# Substitutions in a minibinder against a Roadblock/LC7 domain-containing protein

The target is a Roadblock/LC7 domain-containing protein from Nitrososphaerota.

Target sequence: MEDYKSFLEVLMVSNKNIRFSAICSLDGELLFQKRREDVKELFSLEETKKQLNQTIESWKTRAEIKDKIGNPLYSVTSYEKIKRMTISIDSEHLLFISMDNKNDEVEMLKKIDMKNISALLDIGLTTS

Starting binder sequence: SPPLRVRVSIPAPPNPTKADLIRLLGASHREAQRRNARAKEARAIAVRVDERRGRFIAVFEAD

Predicted structure:
């Protein structure tokens, strides 16, 4: 468990866009968390805990169909201001990350409309 | 004071899982801190797995 705490520490120092990170058990226990001190809070601690609990319950629901399509691996939800990522660490733990939404991805999507659609549809590029 | 850079190499299991990689990075950061307390605030600037040698390698840098 000390390794998880140290991982969150180095994660927050290494990626300045991360506003908040946490490791939770699927039982709903918040094991470790780190909040960026120099960033204005969007959510209270209670709002954050509620959001984490909602995320855990959604994860359990997604896992109910694992026999058909496999275990959920990660989820990304992008809002105008923030991006949230939930990542399965193992069968018992989730990594939660909230970060600033740098509009780089959005700007690329605005500029690459037909190529992005072709890639999503897996339309073959058989010649090159 | 000059920038701190610490290279840490620790054993890694074969075909490490996501959980393994998270633990290995955390363990590497703890090892860096044991060598130099300034590494507590160090960022990871390079991470890799050397599968042939079974090592996880991380480099931490603090300004």
């Amino acid at each position: 468990m000390e390794d998880y705490k140290s991982f969150l520490e180095v994660l927050m120092v290494s990626n300045k866009n991360i506003r908040f990170s946490a490791i939770c058990s699927l039982d709903g226990e918040l094991l470790f968390q780190k909040r960026r001190e120099d960033v204005k809070e969007l959510f209270s601690l209670e709002e954050t805990k509620k959001q984490l609990n909602q995320t855990i319950e959604s994860w359990k629901t997604r896992a109910e169909i694992k026999d058909k399509i496999g275990n959920p691996l990660y989820s990304v939800t992008s809002y105008e201001k923030i991006k949230r990522m939930t990542i399965s660490i193992d069968s018992e733990h989730l990594l939660f990350i909230s970060m600033d939404n740098k509009n780089d991805e959005v700007e690329m999507l605005k500029k690459i409309d037909m190529k992005n659609i072709s890639a999503l549809l897996d339309i073959g590029l058989t010649t090159s | 004071s000059p920038p701190l850079r610490v290279r840490v190499s620790i054993p890694a299991p074969p075909n490490p899982t996501k959980a393994d990689l998270i633990r290995l990075l955390g363990a590497s950061h703890r090892e860096a801190q044991r060598r130099n307390a300034r590494a507590k605030e160090a960022r990871a600037i390079a991470v890799r797995v050397d599968e042939r040698r079974g090592r996880f390698i991380a480099v931490f840098e603090a300004d």

All structures and binding outcomes described here are computed predictions, not laboratory measurements.

## Round 1: tyrosine in place of Gly26

The starting design, the first incumbent, receives tyrosine in place of Gly26, a first-helix residue that grazes target Asp3, Ser6 and Phe7. What follows for predicted binding is severe impairment, and the incumbent stays. No reliable bound arrangement emerges. Glycine probably lets the binder and target helices approach closely, leaving no room for an aromatic ring.

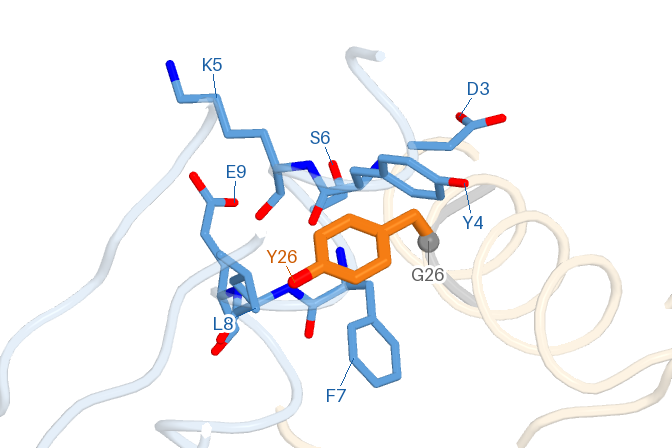
Tyrosine (orange) in place of binder Gly26 (gray), overlaid on the earlier pose, with target residues in blue, including Asp3, Ser6 and Phe7. Throughout, dashed lines are the polar contacts of just the one model drawn; a bond that most other predictions lack is treated as absent in the text.

## Round 2: isoleucine in place of Lys18, glutamine in place of Arg43

Binder Lys18, in the first helix, hydrogen-bonds to the backbone of target Ser88, while Arg43, in the binder's second strand, rests against target Val13 and Ser14. The predicted effect of isoleucine and glutamine here is roughly neutral, and neither is kept. The binder docks differently, with Ile18 against target Phe7, Ile87 and Ile89, and Gln43 hydrogen-bonded to target Glu9. The new contacts may simply offset the old.

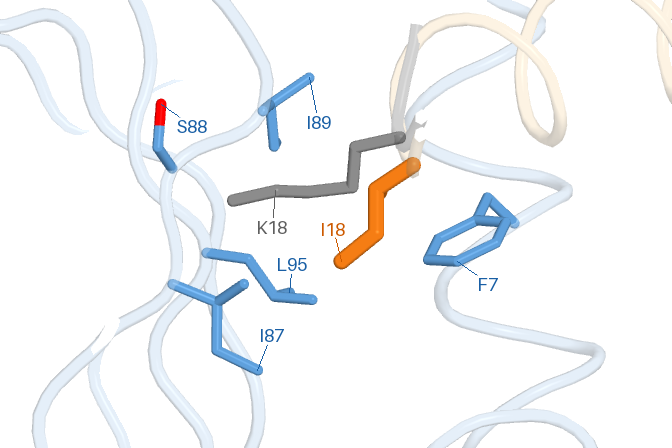
Isoleucine in place of binder Lys18, with the old binder overlaid on the new pose, near target Phe7, Ile87 and Ile89.

## Round 3: glutamate in place of Lys18, aspartate in place of Arg23

Two basic residues of the binder's first helix become acidic: Lys18, which bonds to target Ser88, and Arg23, which lies against target Asp3. When the pair is introduced, the complex is predicted to be far weaker, so it is discarded. The binder finds no convincing placement. Repulsion from target Asp3 and loss of the lysine's hydrogen bond are both plausible causes.

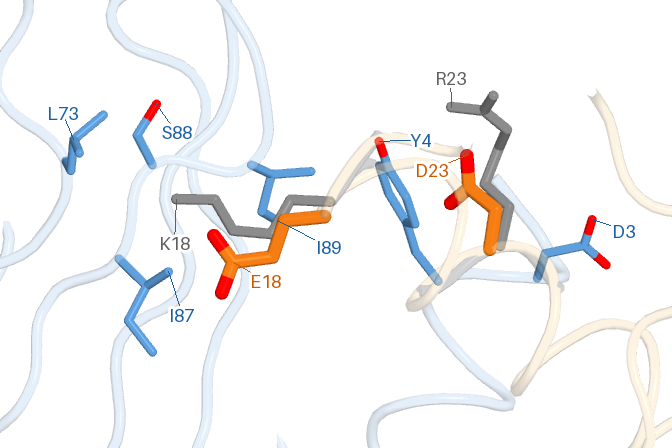
Glutamate and aspartate in place of binder Lys18 and Arg23, overlaid on the earlier pose, near target Asp3, Tyr4 and Ser88.

## Round 4: leucine in place of Lys18, tyrosine in place of His29

Leucine replaces the lysine that bonds to target Ser88, and tyrosine replaces binder His29, which meets target Val10 from farther along the same helix. In terms of predicted binding, the pair makes the binder superior to the incumbent, and both are carried forward.

Binder Tyr29 covers target Glu9 as well as Val10, whereas Leu18 only brushes the target around Ile89. Binder Ala19 and Val47 also gain contact with target Asp90 and Leu121, respectively. The larger ring may help, although neither substitution is tested alone.

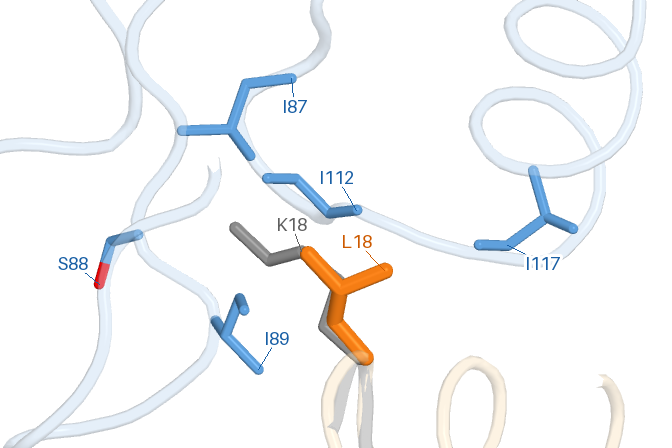
Leucine in place of binder Lys18, with the old binder overlaid on the new pose, near target Ile87, Ser88, Ile89 and Ile117.

## Round 5: alanine in place of Ser28

Binder Ser28, in the first helix, has no lasting contact with the target. Alanine is tried, and modelled binding holds about steady, so serine stays. Alanine makes no lasting contact either, which probably explains the indifference, although binder Ala19 and Val47 lose touch with target Asp90 and Ser118.

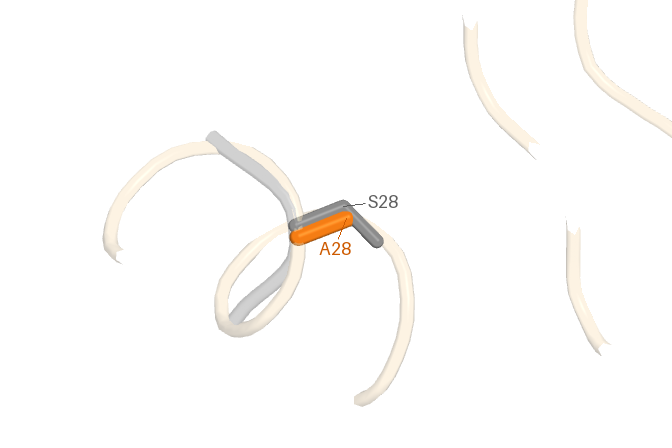
Alanine in place of binder Ser28, with no target residue near enough to show.

## Round 6: glutamate in place of Gly26, histidine in place of Arg30

Binder Gly26 skims the target's first helix. One turn along, binder Arg30 lies against target Glu2 and Ser6 and forms a salt bridge with Asp3. With glutamate and histidine in their places, predicted binding moves sharply downward, and the incumbent stands. No dependable complex is found. Glutamate may crowd an acidic surface, while histidine, short and mostly uncharged, is unlikely to preserve the bridge.

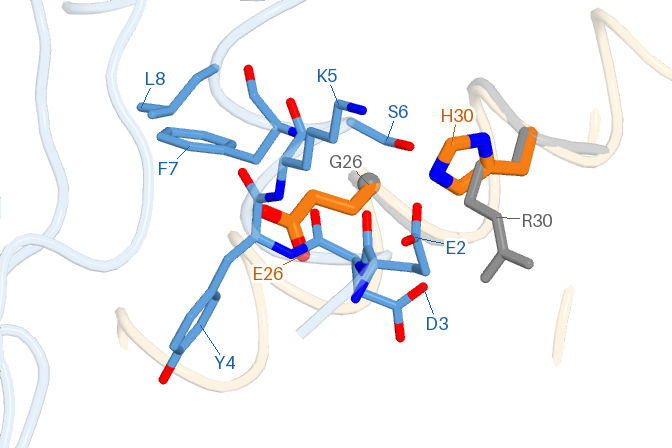
Glutamate and histidine in place of binder Gly26 and Arg30, overlaid on the earlier pose, near target Glu2, Asp3, Ser6 and Phe7.

## Round 7: lysine in place of Leu18, leucine in place of Ala44

The binder regains lysine in place of the loosely engaged Leu18. It also takes leucine in place of second-strand Ala44, which touches target Leu121 and makes a backbone hydrogen bond to target Ser14. What follows for predicted binding is enhancement, giving a new incumbent.

In a shifted pose, binder Lys18 recovers its bond to target Ser88 and leans on Leu121. Binder Leu44 keeps the backbone bond and reaches target Asn116. Binder Leu25 trades target Leu121 for Leu120, while binder Arg43 and Val47 release target Val13 and Ser118. The benefit may come from either substitution or from the resettling as a whole.

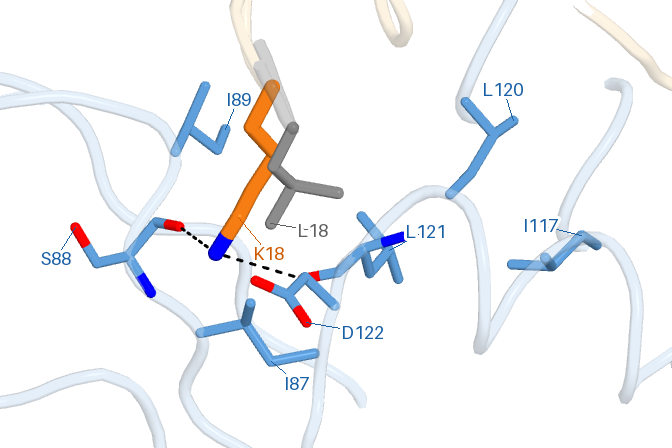
Lysine in place of binder Leu18, near target Ser88, Ile89 and Leu121.

## Round 8: lysine in place of Tyr29

Binder Tyr29 lies across target Glu9 and Val10. The computed effect of lysine here is unfavorable for binding, and tyrosine is retained. Lysine touches Val10 but forms no salt bridge with Glu9, and binder Leu25 loses its own contact with Val10. A flexible, charged chain probably covers this hydrophobic spot less well than a ring.

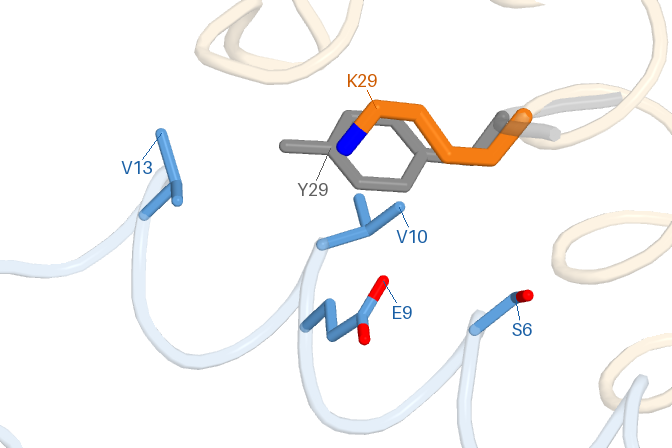
Lysine in place of binder Tyr29, near target Ser6, Glu9, Val10 and Val13.

## Round 9: leucine in place of both Lys18 and Tyr29

Binder Lys18 engages target Ser88 and Leu121, and binder Tyr29 engages target Glu9 and Val10. When both leucines are introduced, the modelled complex is much weaker, and the incumbent remains. No trustworthy pose is available to explain why. Leu18 was part of the gain in round 4, so suspicion falls on Leu29, or on a greater need for lysine after the shift in round 7.

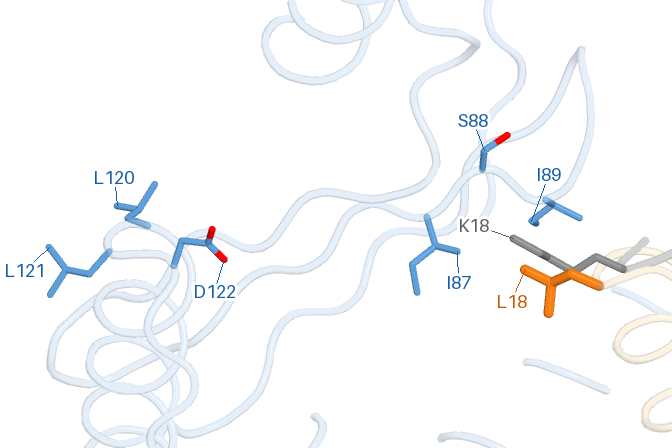
Leucine in place of binder Lys18, near target Ser88, Ile89 and Leu121.

## Round 10: glutamate in place of Ile45

Ile45, in the binder's second strand, has only glancing contact with target Asn116. Glutamate is predicted to make the binder superior to the incumbent, and it is adopted. Glu45 forms a backbone hydrogen bond to Asn116, and binder Tyr29 gains contact with target Ser6. A polar side chain may let the strand settle more closely, since no salt bridge appears to account for the gain.

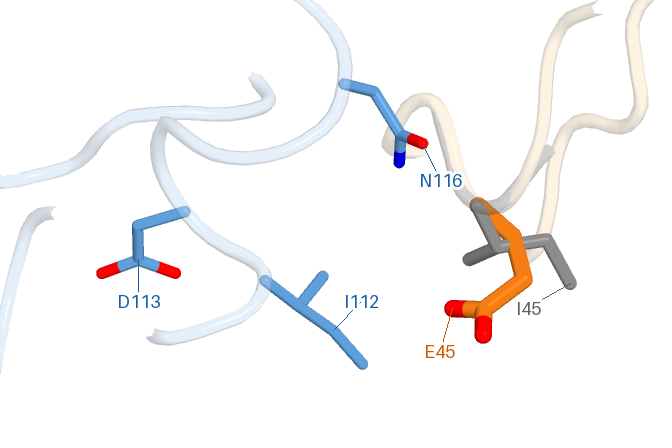
Glutamate in place of binder Ile45, near target Ile112, Asp113 and Asn116.

## Round 11: glutamate in place of Arg30, isoleucine in place of Phe56

Binder Arg30 pairs with target Asp3, while Phe56, in the binder's third strand, just reaches target Leu120. Glutamate and isoleucine are tried, and modelled binding drops steeply, so neither is kept. Binder Glu30 touches and hydrogen-bonds to target Ser6, but the salt bridge is gone, and binder Ile56 makes no persistent contact. Charge reversal beside target Glu2 and Asp3 seems the likelier cause.

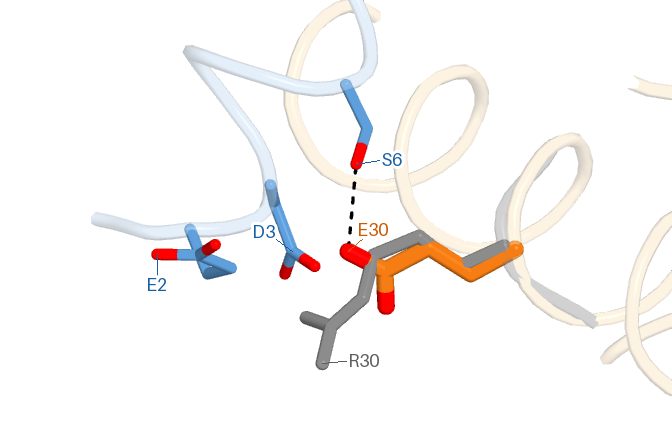
Glutamate in place of binder Arg30, near target Glu2, Asp3 and Ser6.

## Round 12: asparagine in place of Tyr29, leucine in place of Glu41

Binder Tyr29 now spans target Ser6, Glu9 and Val10, and Glu41, in the binder's second helix, grazes target Val13. After both substitutions, predicted binding moves neither clearly up nor down, and the incumbent is unchanged.

Binder Asn29 still touches Val10 and hydrogen-bonds to the backbone and side chain of Ser6, while binder Leu41 stays peripheral. Binder Gly26 gains a backbone bond to Ser6, but binder Leu25 leaves Val10. Hydrogen bonds apparently compensate for lost packing.

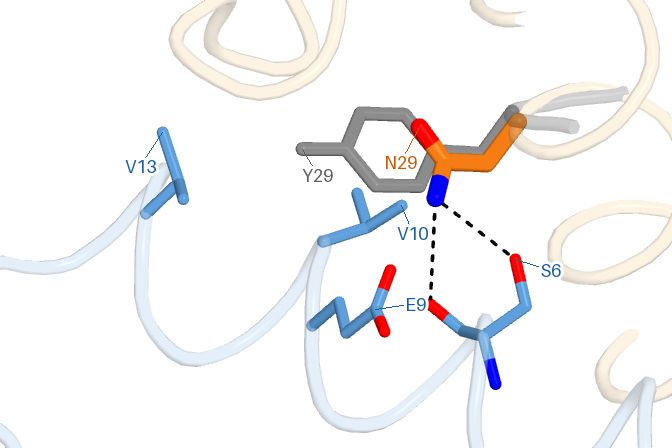
Asparagine in place of binder Tyr29, near target Ser6, Glu9, Val10 and Val13.

## Round 13: alanine in place of Ile22

The binder is changed by alanine in place of Ile22, a first-helix residue nestled among target Tyr4, Phe7, Ile89 and Leu121. The expected consequence for binding is impairment, and isoleucine stays. Alanine reaches only Tyr4 and Phe7, probably leaving this hydrophobic pocket underfilled. New contacts from binder Lys18 to target Ile89 and Leu121, and from binder Ala19 to target Asp90, do not appear to make up the loss.

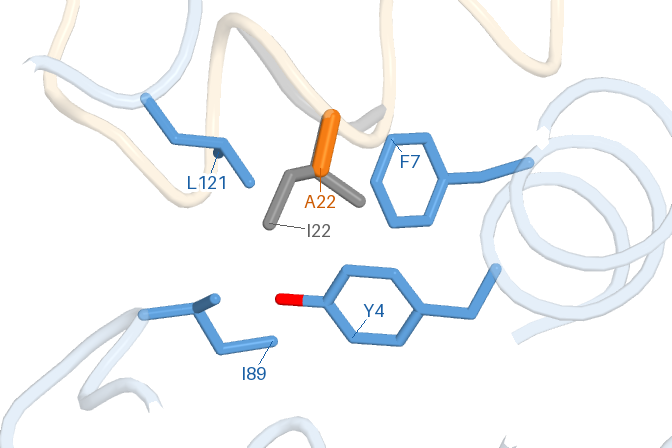
Alanine in place of binder Ile22, near target Tyr4, Phe7, Ile89 and Leu121.

## Round 14: glycine in place of Ala42

Ala42, in a binder loop, lightly brushes target Val10 and Val13. The computed effect of glycine is about neutral for binding, and it is not adopted. Only the faint contact with Val13 remains, suggesting that the methyl group contributes little.

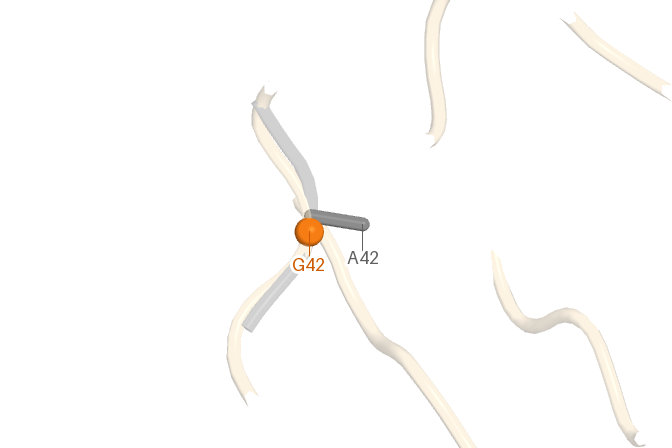
Glycine in place of binder Ala42, with no target residue near enough to show.

## Round 15: aspartate in place of Arg30, leucine in place of Glu45

Binder Arg30 supplies the salt bridge to target Asp3, and binder Glu45 the backbone bond to target Asn116. When aspartate and leucine are introduced, the predicted complex is far weaker, and both are dropped. No credible docking results. An acid facing target Glu2 and Asp3 is probably repelled, although the leucine may share responsibility.

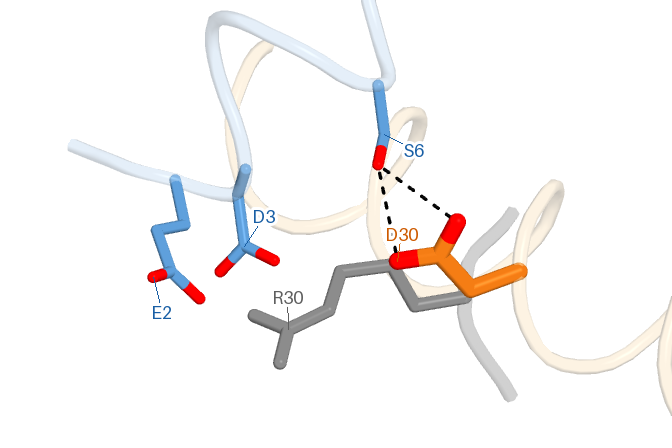
Aspartate in place of binder Arg30, near target Glu2, Asp3 and Ser6.

## Round 16: tyrosine in place of Arg30, methionine in place of Ala42

Binder Arg30 contacts target Glu2, Asp3 and Ser6, whereas binder Ala42 sits at the margin by target Val10 and Val13. In terms of predicted binding, the two substitutions make the binder far inferior to the incumbent, which is retained.

Binder Tyr30 and Met42 scarcely reach target Ser6 and Val13, respectively. Binder Glu41 gains contact with Val13, but binder Tyr29 and Arg43 lose target Ser6 and Ser14. Losing the salt bridge may therefore be costly even without charge reversal.

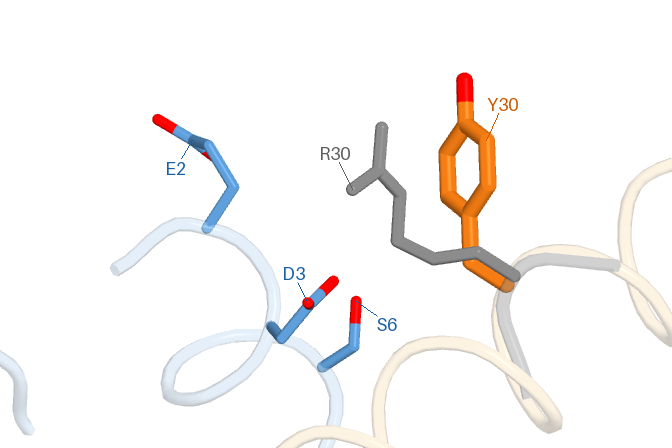
Tyrosine in place of binder Arg30, near target Glu2, Asp3 and Ser6.

## The design and its target

The best design overall is the incumbent from round 10, with tyrosine in place of His29, leucine in place of Ala44 and glutamate in place of Ile45. It is predicted to bind far better than the starting design, and its interface is modelled with confidence.

Final binder sequence: SPPLRVRVSIPAPPNPTKADLIRLLGASYREAQRRNARAKEARLEAVRVDERRGRFIAVFEAD

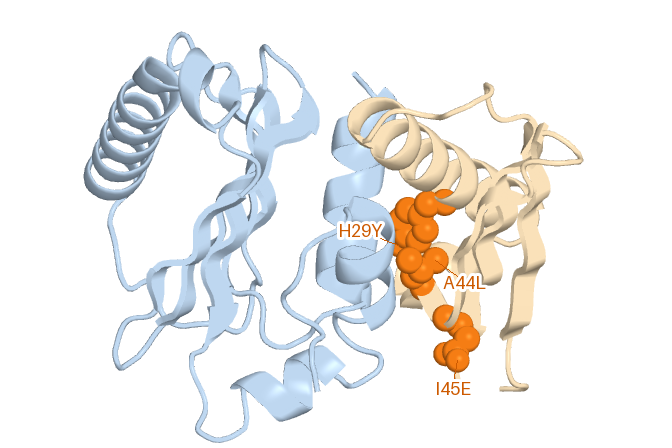
The final complex, with the target pale blue, the binder pale orange and side chains that differ from the start as orange spheres.

The predictions favor a binder whose first helix lies close against the target, with glycine at position 26 and a substantial hydrophobic side chain at 22, supported by Leu25 against target Phe7, Val10 and Leu120. They favor arginine at 30, facing target Asp3: every replacement fares far worse, though each comes with a second substitution. Position 29 suits tyrosine, with hydrogen-bonding asparagine a possible alternative. Lysine at 18 bonds to target Ser88 in the final pose, although hydrophobic residues are tolerated there in earlier combinations.

In the binder's second strand, the predictions favor backbone hydrogen bonds to target Ser14 and Asn116, made here by Leu44 and Glu45. Binder positions 28 and 42 tolerate the small changes tried alone. The predictions argue against bulk at 26, a shortened side chain at 22, lysine and perhaps leucine at 29, and acidic residues facing target Glu2 and Asp3.